Fitting a minibinder to a phage gp6-like head-tail connector protein

A surface that mixes hydrocarbon with charge poses a double problem. Its nonpolar side chains need a cover that fits closely enough to exclude water, while any polar group covered along with them needs a new partner. The site considered here, on a phage gp6-like head-tail connector protein from Paracoccaceae, was such a surface, with aliphatic and aromatic residues lying among histidine, arginine and aspartate.

Target sequence: MISLDEAKLHLRITEDDLNAEIVQMIAAATDHLASIGITSSCDPVPPAVKRAALLLVDHFFQWSGRMGDDTAPPFPPVINRLIAPYREIAL

Starting minibinder, 94 residues: SNSSKISEKDIYLFFAVFAVLMDSVMNGDSPEEIKKKADKIIDQIKNKKLKKALKKTRKDVLKEYASDMSKEYILQLISGLFWIGLEKIAKANN

The predicted pose of the binder on its target:
């Protein structure tokens, strides 16, 4: 789990105006990780899980209000072309 | 198929690979340093298909990192590959 201060540092935000929104994004990141079987029941939270949560918060913050309620991140055409082959990989 | 489910340890290694990629890009590490750090983690992964996919991920990220792409675009690439990887792991494990 990441703290509000860690998320703000990662996002380079010093203002307090967005604290409630960032807390909501932390909760959403936590829920997403839980949905794939990664809960915060581990103590301490592994560093890699903390970094995964930061990546998710960064995504939610960057696209908040721009692209609607899509749960998948929208990608620029260049990025979409680069990631497309990965969509066909079966693990 | 004969692919075993992706273990919890392999999922944590998957996260660690992406943490290394993100941190190293932010820190301005050389492509060779990034490759060494990422491959050290990827080589620990037991699931062969996941390992192969992550080697491709590292290669593709480093190719874009070595070009004149902005840091923002590299992080978006890392984010996109992370999202797809999470979806594939979830599907593999039901």
């Amino acid at each position: 789990m990441i703290s509000l201060d860690e998320a703000k540092l990662h996002l380079r935000i010093t203002e307090d105006d967005l604290n409630a929104e960032i807390v909501q994004m932390i909760a959403a990141a936590t829920d997403h990780l839980a949905s794939i079987g990664i809960t915060s029941s581990c103590d301490p939270v592994p560093p890699a899980v903390k970094r995964a949560a930061l990546l998710l918060v960064d995504h939610f913050f960057q696209w908040s209000g721009r692209m609607g309620d899509d749960t998948a991140p929208p990608f620029p055409p260049v990025i979409n072309r680069l990631i497309a082959p990965y969509r066909e990989i079966a693990l | 198929s004969n692919s075993s489910k992706i273990s919890e340890k392999d999922i944590y290694l998957f996260f660690a690979v992406f943490a290394v990629l993100m941190d190293s890009v932010m820190n301005g590490d050389s492509p060779e340093e990034i490759k060494k750090k990422a491959d050290k983690i990827i080589d620990q992964i037991k699931n062969k298909k996941l390992k192969k996919a992550l080697k491709k991920t590292r290669k593709d990220v480093l190719k874009e990192y070595a070009s004149d792409m902005s840091k923002e675009y590299i992080l978006q690439l890392i984010s996109g590959l992370f999202w797809i990887g999470l979806e594939k792991i979830a599907k593999a494990n039901n």

All structures and binding effects described here were inferred by computation, and none was observed in an experiment.

In the starting model, the binder's first helix laid Ile11, Tyr12 and Phe15 against a nonpolar patch around target Ile38 and Val49, and its Asp23 formed a salt bridge with target Arg51. The fourth helix placed Phe82 and Trp83 near target Leu56, while the third ran past target Tyr86 and Ile89. Each step replaced one or more binder residues and was compared with the working design, the best found up to that point.

The first step, Ile6Leu + Leu81Tyr + Phe82Leu, was computed to be unfavorable and was not kept. Ile6, in a loop, had rested on target Leu91. In the fourth helix, Leu81 had lain against target Ile83 and Tyr86, and Phe82 against target Ala52, Leu55 and Leu56. The variant could not be placed reliably on the target. Crowding at position 81 or lost coverage at 82 was plausible, but no single replacement could be blamed.

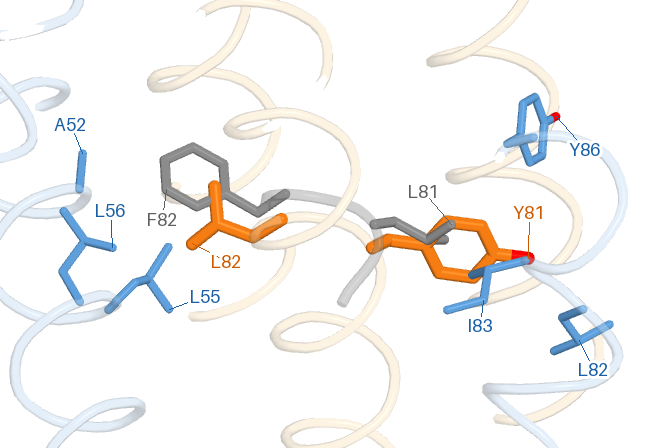
Phe82Leu and Leu81Tyr near target Ala52, Leu55, Leu56, Ile83 and Tyr86, with old side chains in gray, new ones in orange and target residues in blue. These views use one predicted model apiece and draw its polar contacts as dashes; only those that persist from model to model count as bonds in the text.

Ala16Met, in the first helix, left predicted binding about the same. Methionine only grazed target Ala48, as alanine had, so its extra length apparently found little to cover. Binder Tyr73 picked up a contact with target Ile79 elsewhere, but the working design stayed as it was.

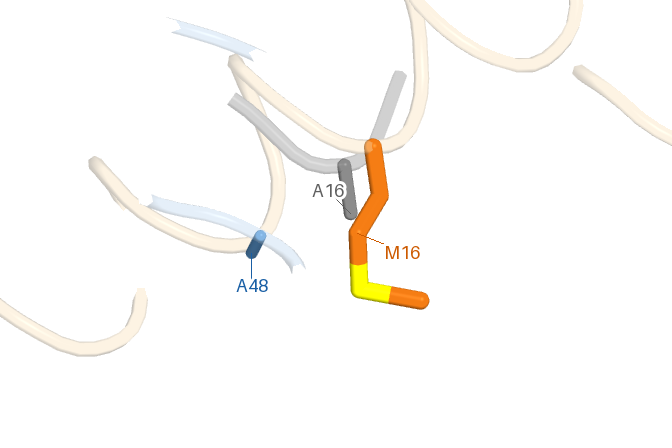
Ala16Met beside target Ala48.

With Leu77Lys, the modelled interaction got weaker. Leu77 had sat against target Leu82, and the lysine variant had no dependable bound arrangement. A charged amino group among nonpolar side chains gives up water with little in return, which may explain the result. Leucine was retained.

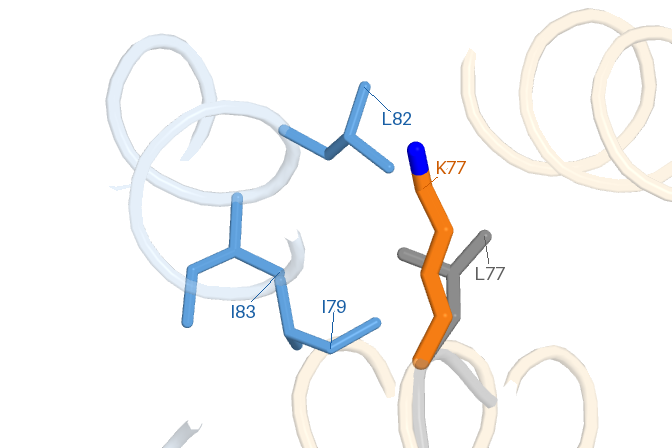
Leu77Lys near target Ile79, Leu82 and Ile83, with the variant laid onto the earlier design's pose.

Asn47His + Ser79Leu + Ala90Lys was predicted to bind better and became the working design. In a loop, His47 reached target Leu91, where asparagine had made no lasting contact. In the fourth helix, Ser79 had only brushed target His59, whereas Leu79 lay against target Leu55 and Asp58. Lys90 settled on target Ser35 and Ile36, the latter scarcely reached by alanine. Binder Tyr73 also met target Ile79, although binder Ala53 and Gln76 lost contact with target Ile89 and Pro76, respectively. The larger side chains probably covered more surface, but their separate contributions were unknown.

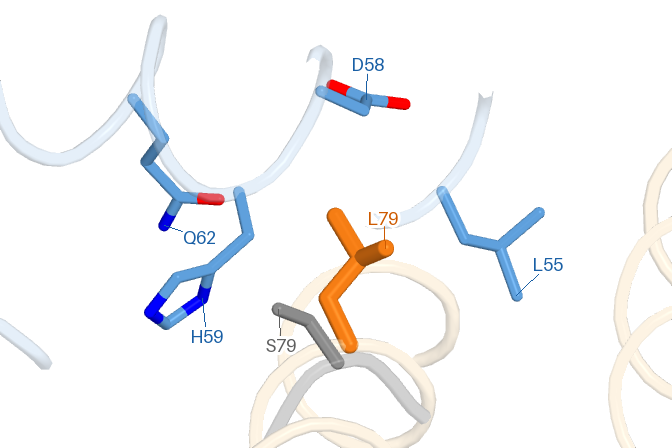
Ser79Leu among target Leu55, Asp58, His59 and Gln62.

Ala92Lys was computed to be neutral. At the end of the fourth helix, lysine kept alanine's contact with target Leu91 and added a hydrogen bond to its backbone. Binder Glu87 also bonded to target His32, and binder Ala53 returned to target Ile89. Exposed hydrogen bonds compete with water and may be worth little. The replacement was set aside.

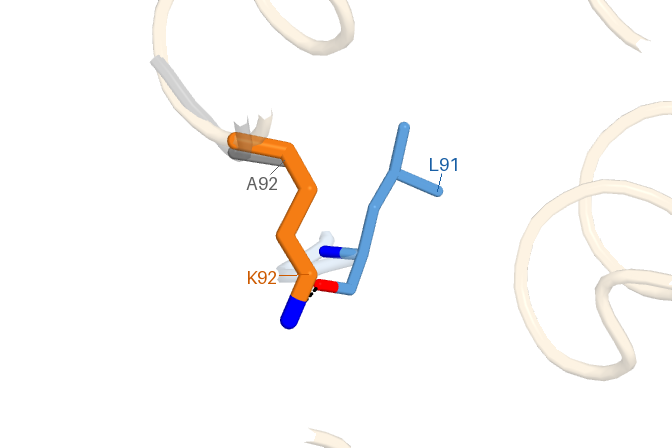
Ala92Lys beside target Leu91.

Ala16Asn outperformed the working design in silico and was carried forward. Alanine had no consistent target contact in this background, and asparagine merely skimmed target Ala48, although nearby binder Tyr12 now rested on that residue too. Since methionine had skimmed it without benefit, the direct contact did not explain the gain.

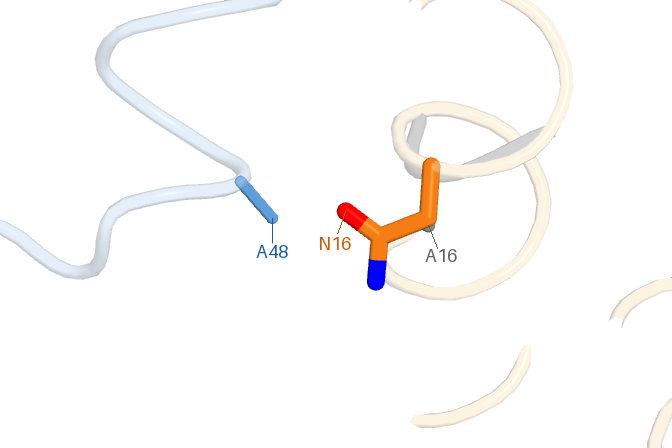
Ala16Asn beside target Ala48.

Asp23Glu made the design about equally likely to bind, by the model, and was not adopted at this step. Both acids formed the salt bridge with target Arg51, and in the variant binder Asn16 also hydrogen-bonded to it. The flexible arginine could apparently accommodate either length.

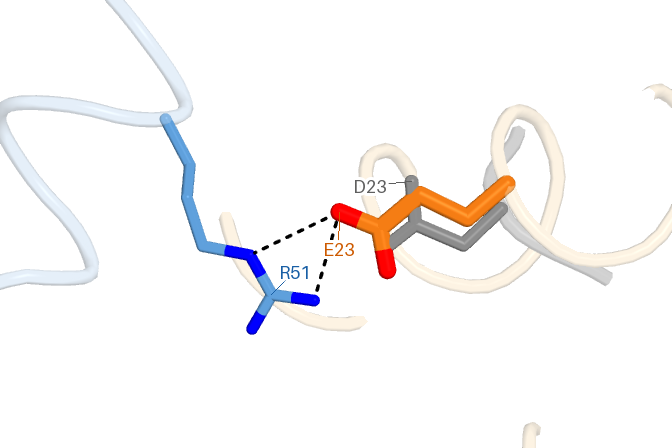
Asp23Glu opposite target Arg51.

Gly80Gln was computed to be favorable and joined the working design. Glycine, in the fourth helix, had hardly reached target Phe75, while glutamine lay against both Phe75 and target Ile83. Binder Thr57 lost some contact with target Tyr86. The new side chain probably filled vacant space, and because glutamine favors a helix more than glycine does, it may also have steadied the binder.

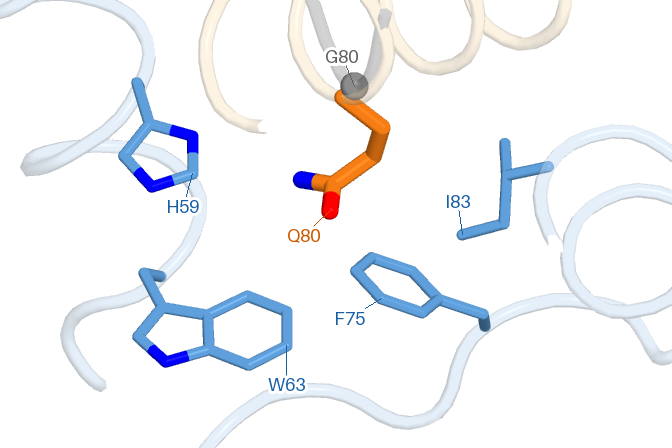
Gly80Gln among target His59, Trp63, Phe75 and Ile83.

After Ile11Phe, the design was predicted to bind far worse. Isoleucine, in the first helix, had rested on target Ile38, but with phenylalanine no trustworthy complex emerged. A broad, rigid ring may not have fitted the space occupied by the branched side chain. Ile11 stayed.

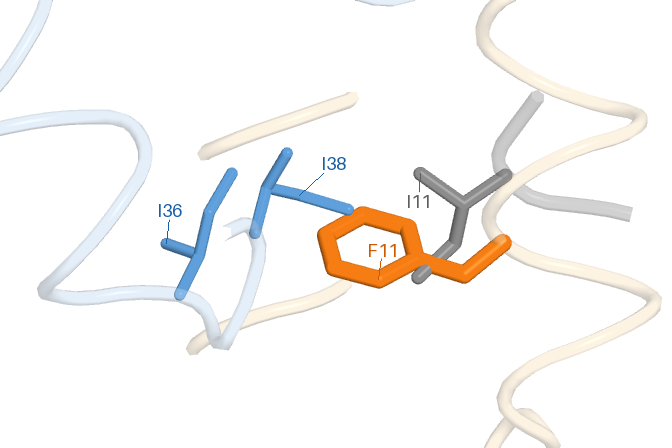
Ile11Phe near target Ile36 and Ile38.

Phe15Tyr made the modelled interaction much weaker and was discarded. The phenyl ring had nestled among target Leu33, Ile38, Ala48, Val49 and Ala52, and the tyrosine variant had no reliable position on the target. None of those side chains can form a hydrogen bond, so the added hydroxyl probably lacked both room and a partner.

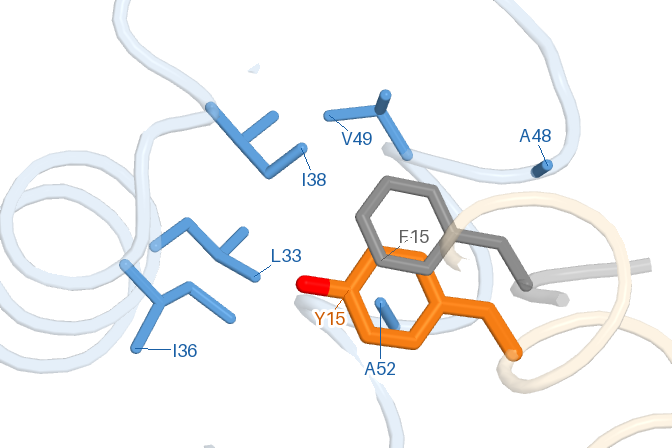
Phe15Tyr among target Leu33, Ile36, Ile38, Ala48, Val49 and Ala52.

Phe15Trp + Gln76Met + Leu81Val underperformed by a wide margin in silico and was also dropped. Tryptophan put a larger ring at the same nonpolar pocket, and valine shortened the side chain that had met target Ile83 and Tyr86. Gln76 had only lightly touched target Gln62, Pro76 and Ile79. Again the binding arrangement was uncertain. Crowding at position 15 would agree with the tyrosine result, though either of the other replacements could have contributed.

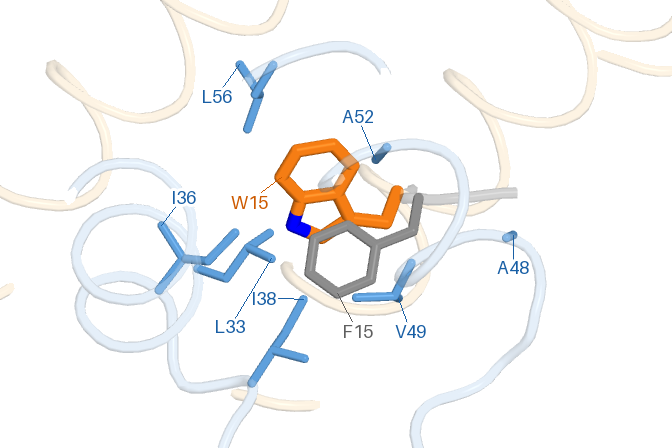
Phe15Trp among target Leu33, Ile36, Ile38, Ala48, Val49, Ala52 and Leu56.

Asp23Glu was then tried with Gln80 in place, and predicted binding was essentially unchanged. The salt bridge to target Arg51 persisted, binder Asn16 again bonded to that arginine, and binder Phe15 touched target Ile36. These additions brought no clear advantage, and the working design kept aspartate.

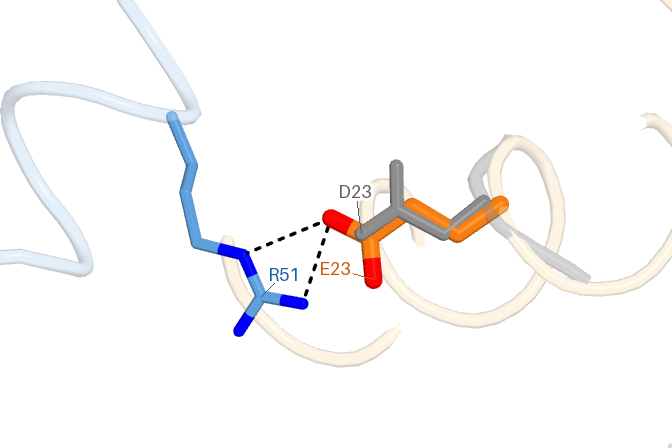
Asp23Glu and target Arg51 in the design carrying Gln80.

Tyr73Asp made the design more likely to bind, by the model, and was kept. Tyrosine had lain on target Val78 and Ile79, while aspartate touched target Pro76 and Ile79. Around it, binder Met69 reached target Val78, binder Gln76 met target Ile79, and binder Leu79 met target His59. Aspartate formed no salt bridge, so the benefit may have come from removing a bulky ring and letting its neighbors settle closer.

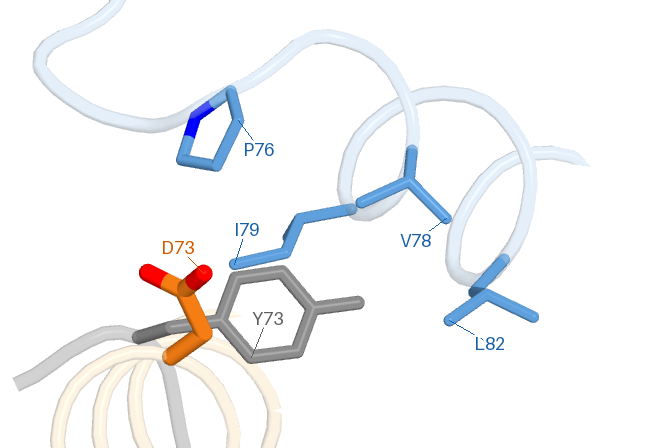
Tyr73Asp near target Pro76, Val78, Ile79 and Leu82.

The modelled interaction got stronger with Asp23Glu + Ala53Val + Lys56Arg + Leu75Arg, and all four entered the working design. Glu23 preserved the bridge to target Arg51. In the third helix, Val53 added target Tyr86 to alanine's contact with target Ile89, while Arg56 kept lysine's packing and backbone hydrogen bond with Tyr86. In the fourth, Arg75 formed a salt bridge with target Asp58, where leucine had had no regular partner.

Nearby, binder Gln80 bonded to target His59 and binder Met69 reached target Ile79, while binder Gln76 and Leu79 lost the contacts gained in the preceding step. Asp23Glu had been neutral alone, which made the new charge pair and the fuller packing likelier explanations, although neither was tested separately.

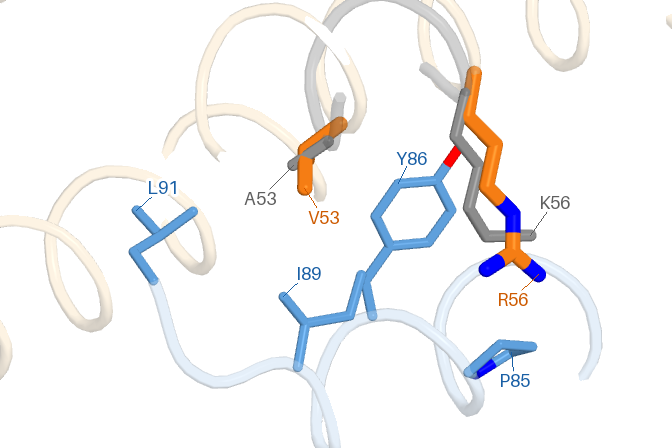
Ala53Val and Lys56Arg near target Pro85, Tyr86, Ile89 and Leu91.

Met22Gln performed about as well as the working design in silico and was not retained. Glutamine rested on target Leu55 just as methionine had, while binder Met69 lost touch with target Ile79. This first-helix position seemed to tolerate a polar tip on a side chain of similar length.

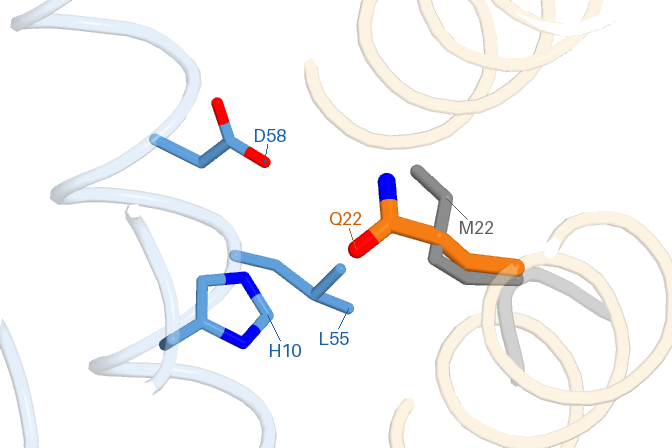
Met22Gln near target His10, Leu55 and Asp58.

Lys88Arg had no clear effect on computed binding. Both side chains hydrogen-bonded to the backbone of target Arg87 and Ile89 and touched target Leu91, but arginine lost lysine's packing against the first two. Elsewhere, binder Glu8 met target Ile38 and binder Lys49 bonded to the backbone of target Ala90. Gains and losses may have balanced, and lysine remained.

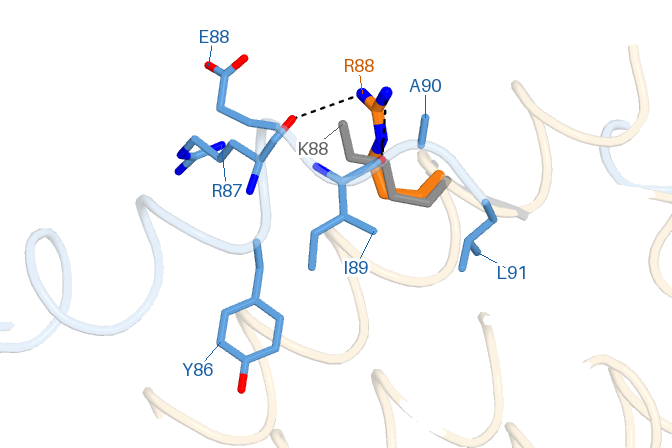
Lys88Arg beside the target stretch from Tyr86 to Leu91.

Trp83Met was predicted to bind about as well as the working design, which was left unaltered. Tryptophan had spanned target His32, Leu56, His59 and Phe60, whereas methionine reached only Leu56 and His59. The outer contacts of the large ring therefore seemed dispensable.

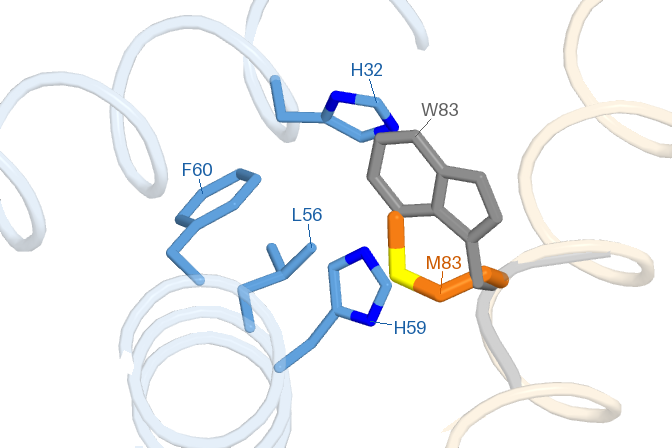
Trp83Met among target His32, Leu56, His59 and Phe60.

Leu79Met was computed to be strongly unfavorable, so leucine stayed. Methionine still touched target Asp58 but no longer lay against target Leu55. Serine had also failed to reach Leu55, suggesting that leucine's branched shape suited this spot, although the lost contact did not fully explain so large an effect.

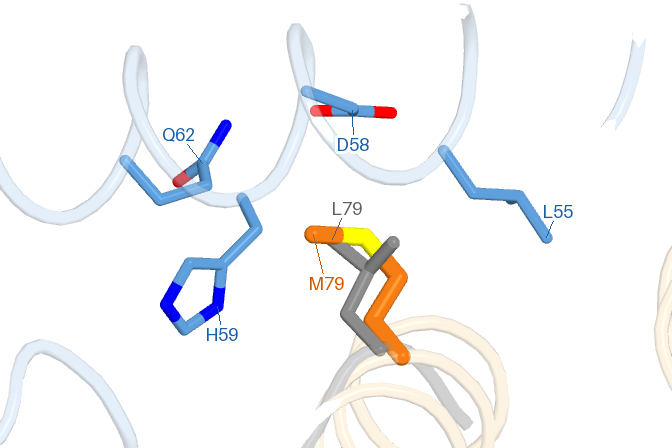
Leu79Met among target Leu55, Asp58, His59 and Gln62.

Ser4Asp left the modelled interaction much as it was and was not kept. Serine, in the binder's opening loop, had no persistent contact, and aspartate only grazed target Leu91. The position probably lay too far out to matter much.

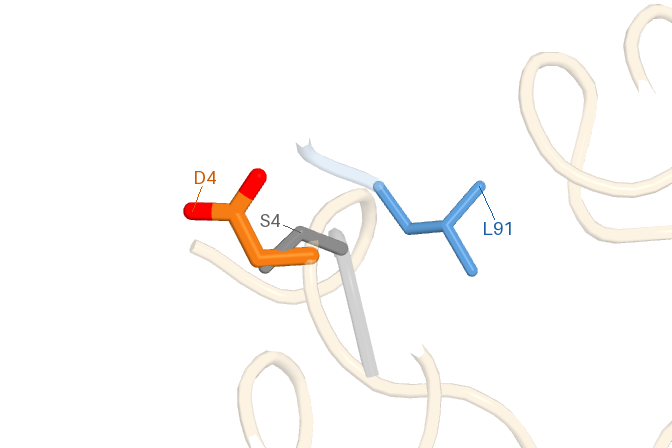
Ser4Asp near target Leu91.

The best design overall was thus the one produced by the four-replacement step. It carried Ala16Asn + Asp23Glu + Asn47His + Ala53Val + Lys56Arg + Tyr73Asp + Leu75Arg + Ser79Leu + Gly80Gln + Ala90Lys. It was predicted to bind far better than the starting design, and its interface was modelled with confidence.

Final sequence: SNSSKISEKDIYLFFNVFAVLMESVMNGDSPEEIKKKADKIIDQIKHKKLKKVLKRTRKDVLKEYASDMSKEDIRQLILQLFWIGLEKIKKANN

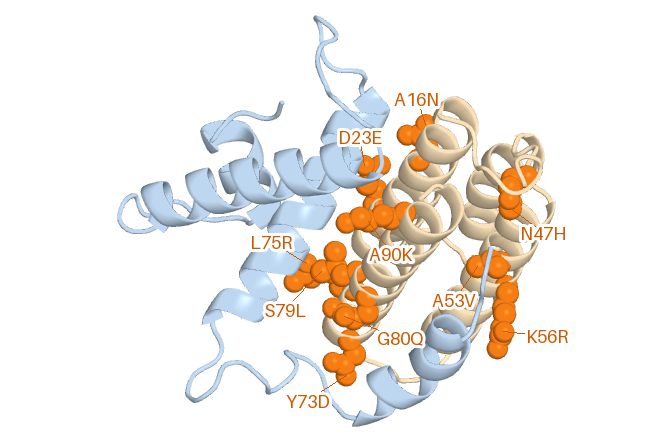
The final complex, with the target in pale blue, the binder in pale orange and side chains that differ from the start as orange spheres.

For this target, the predictions favored closely fitted nonpolar side chains at the heart of the interface: binder Phe15 in the pocket around target Leu33 and Val49, Ile11 on target Ile38, Leu77 on target Leu82, and Leu79 on target Leu55. Binder Leu81 and Phe82 covered the surface around target Ile83 and Leu56, though they were changed only in combination. The models also preferred glutamine to glycine at binder position 80, asparagine at 16 and aspartate to tyrosine at 73.

Polar groups in the favored design had complementary partners, with an acid of either length facing target Arg51, an arginine facing target Asp58, and hydrogen bonds reaching target His59, Gln62, Tyr86 and the backbone of Arg87 and Ile89. Binder positions 4, 22, 83, 88 and 92 tolerated the alternatives tried. The predictions argued against a ring at 11, a hydroxyl or probably any added bulk at 15, a positive charge at 77, and methionine in place of leucine at 79.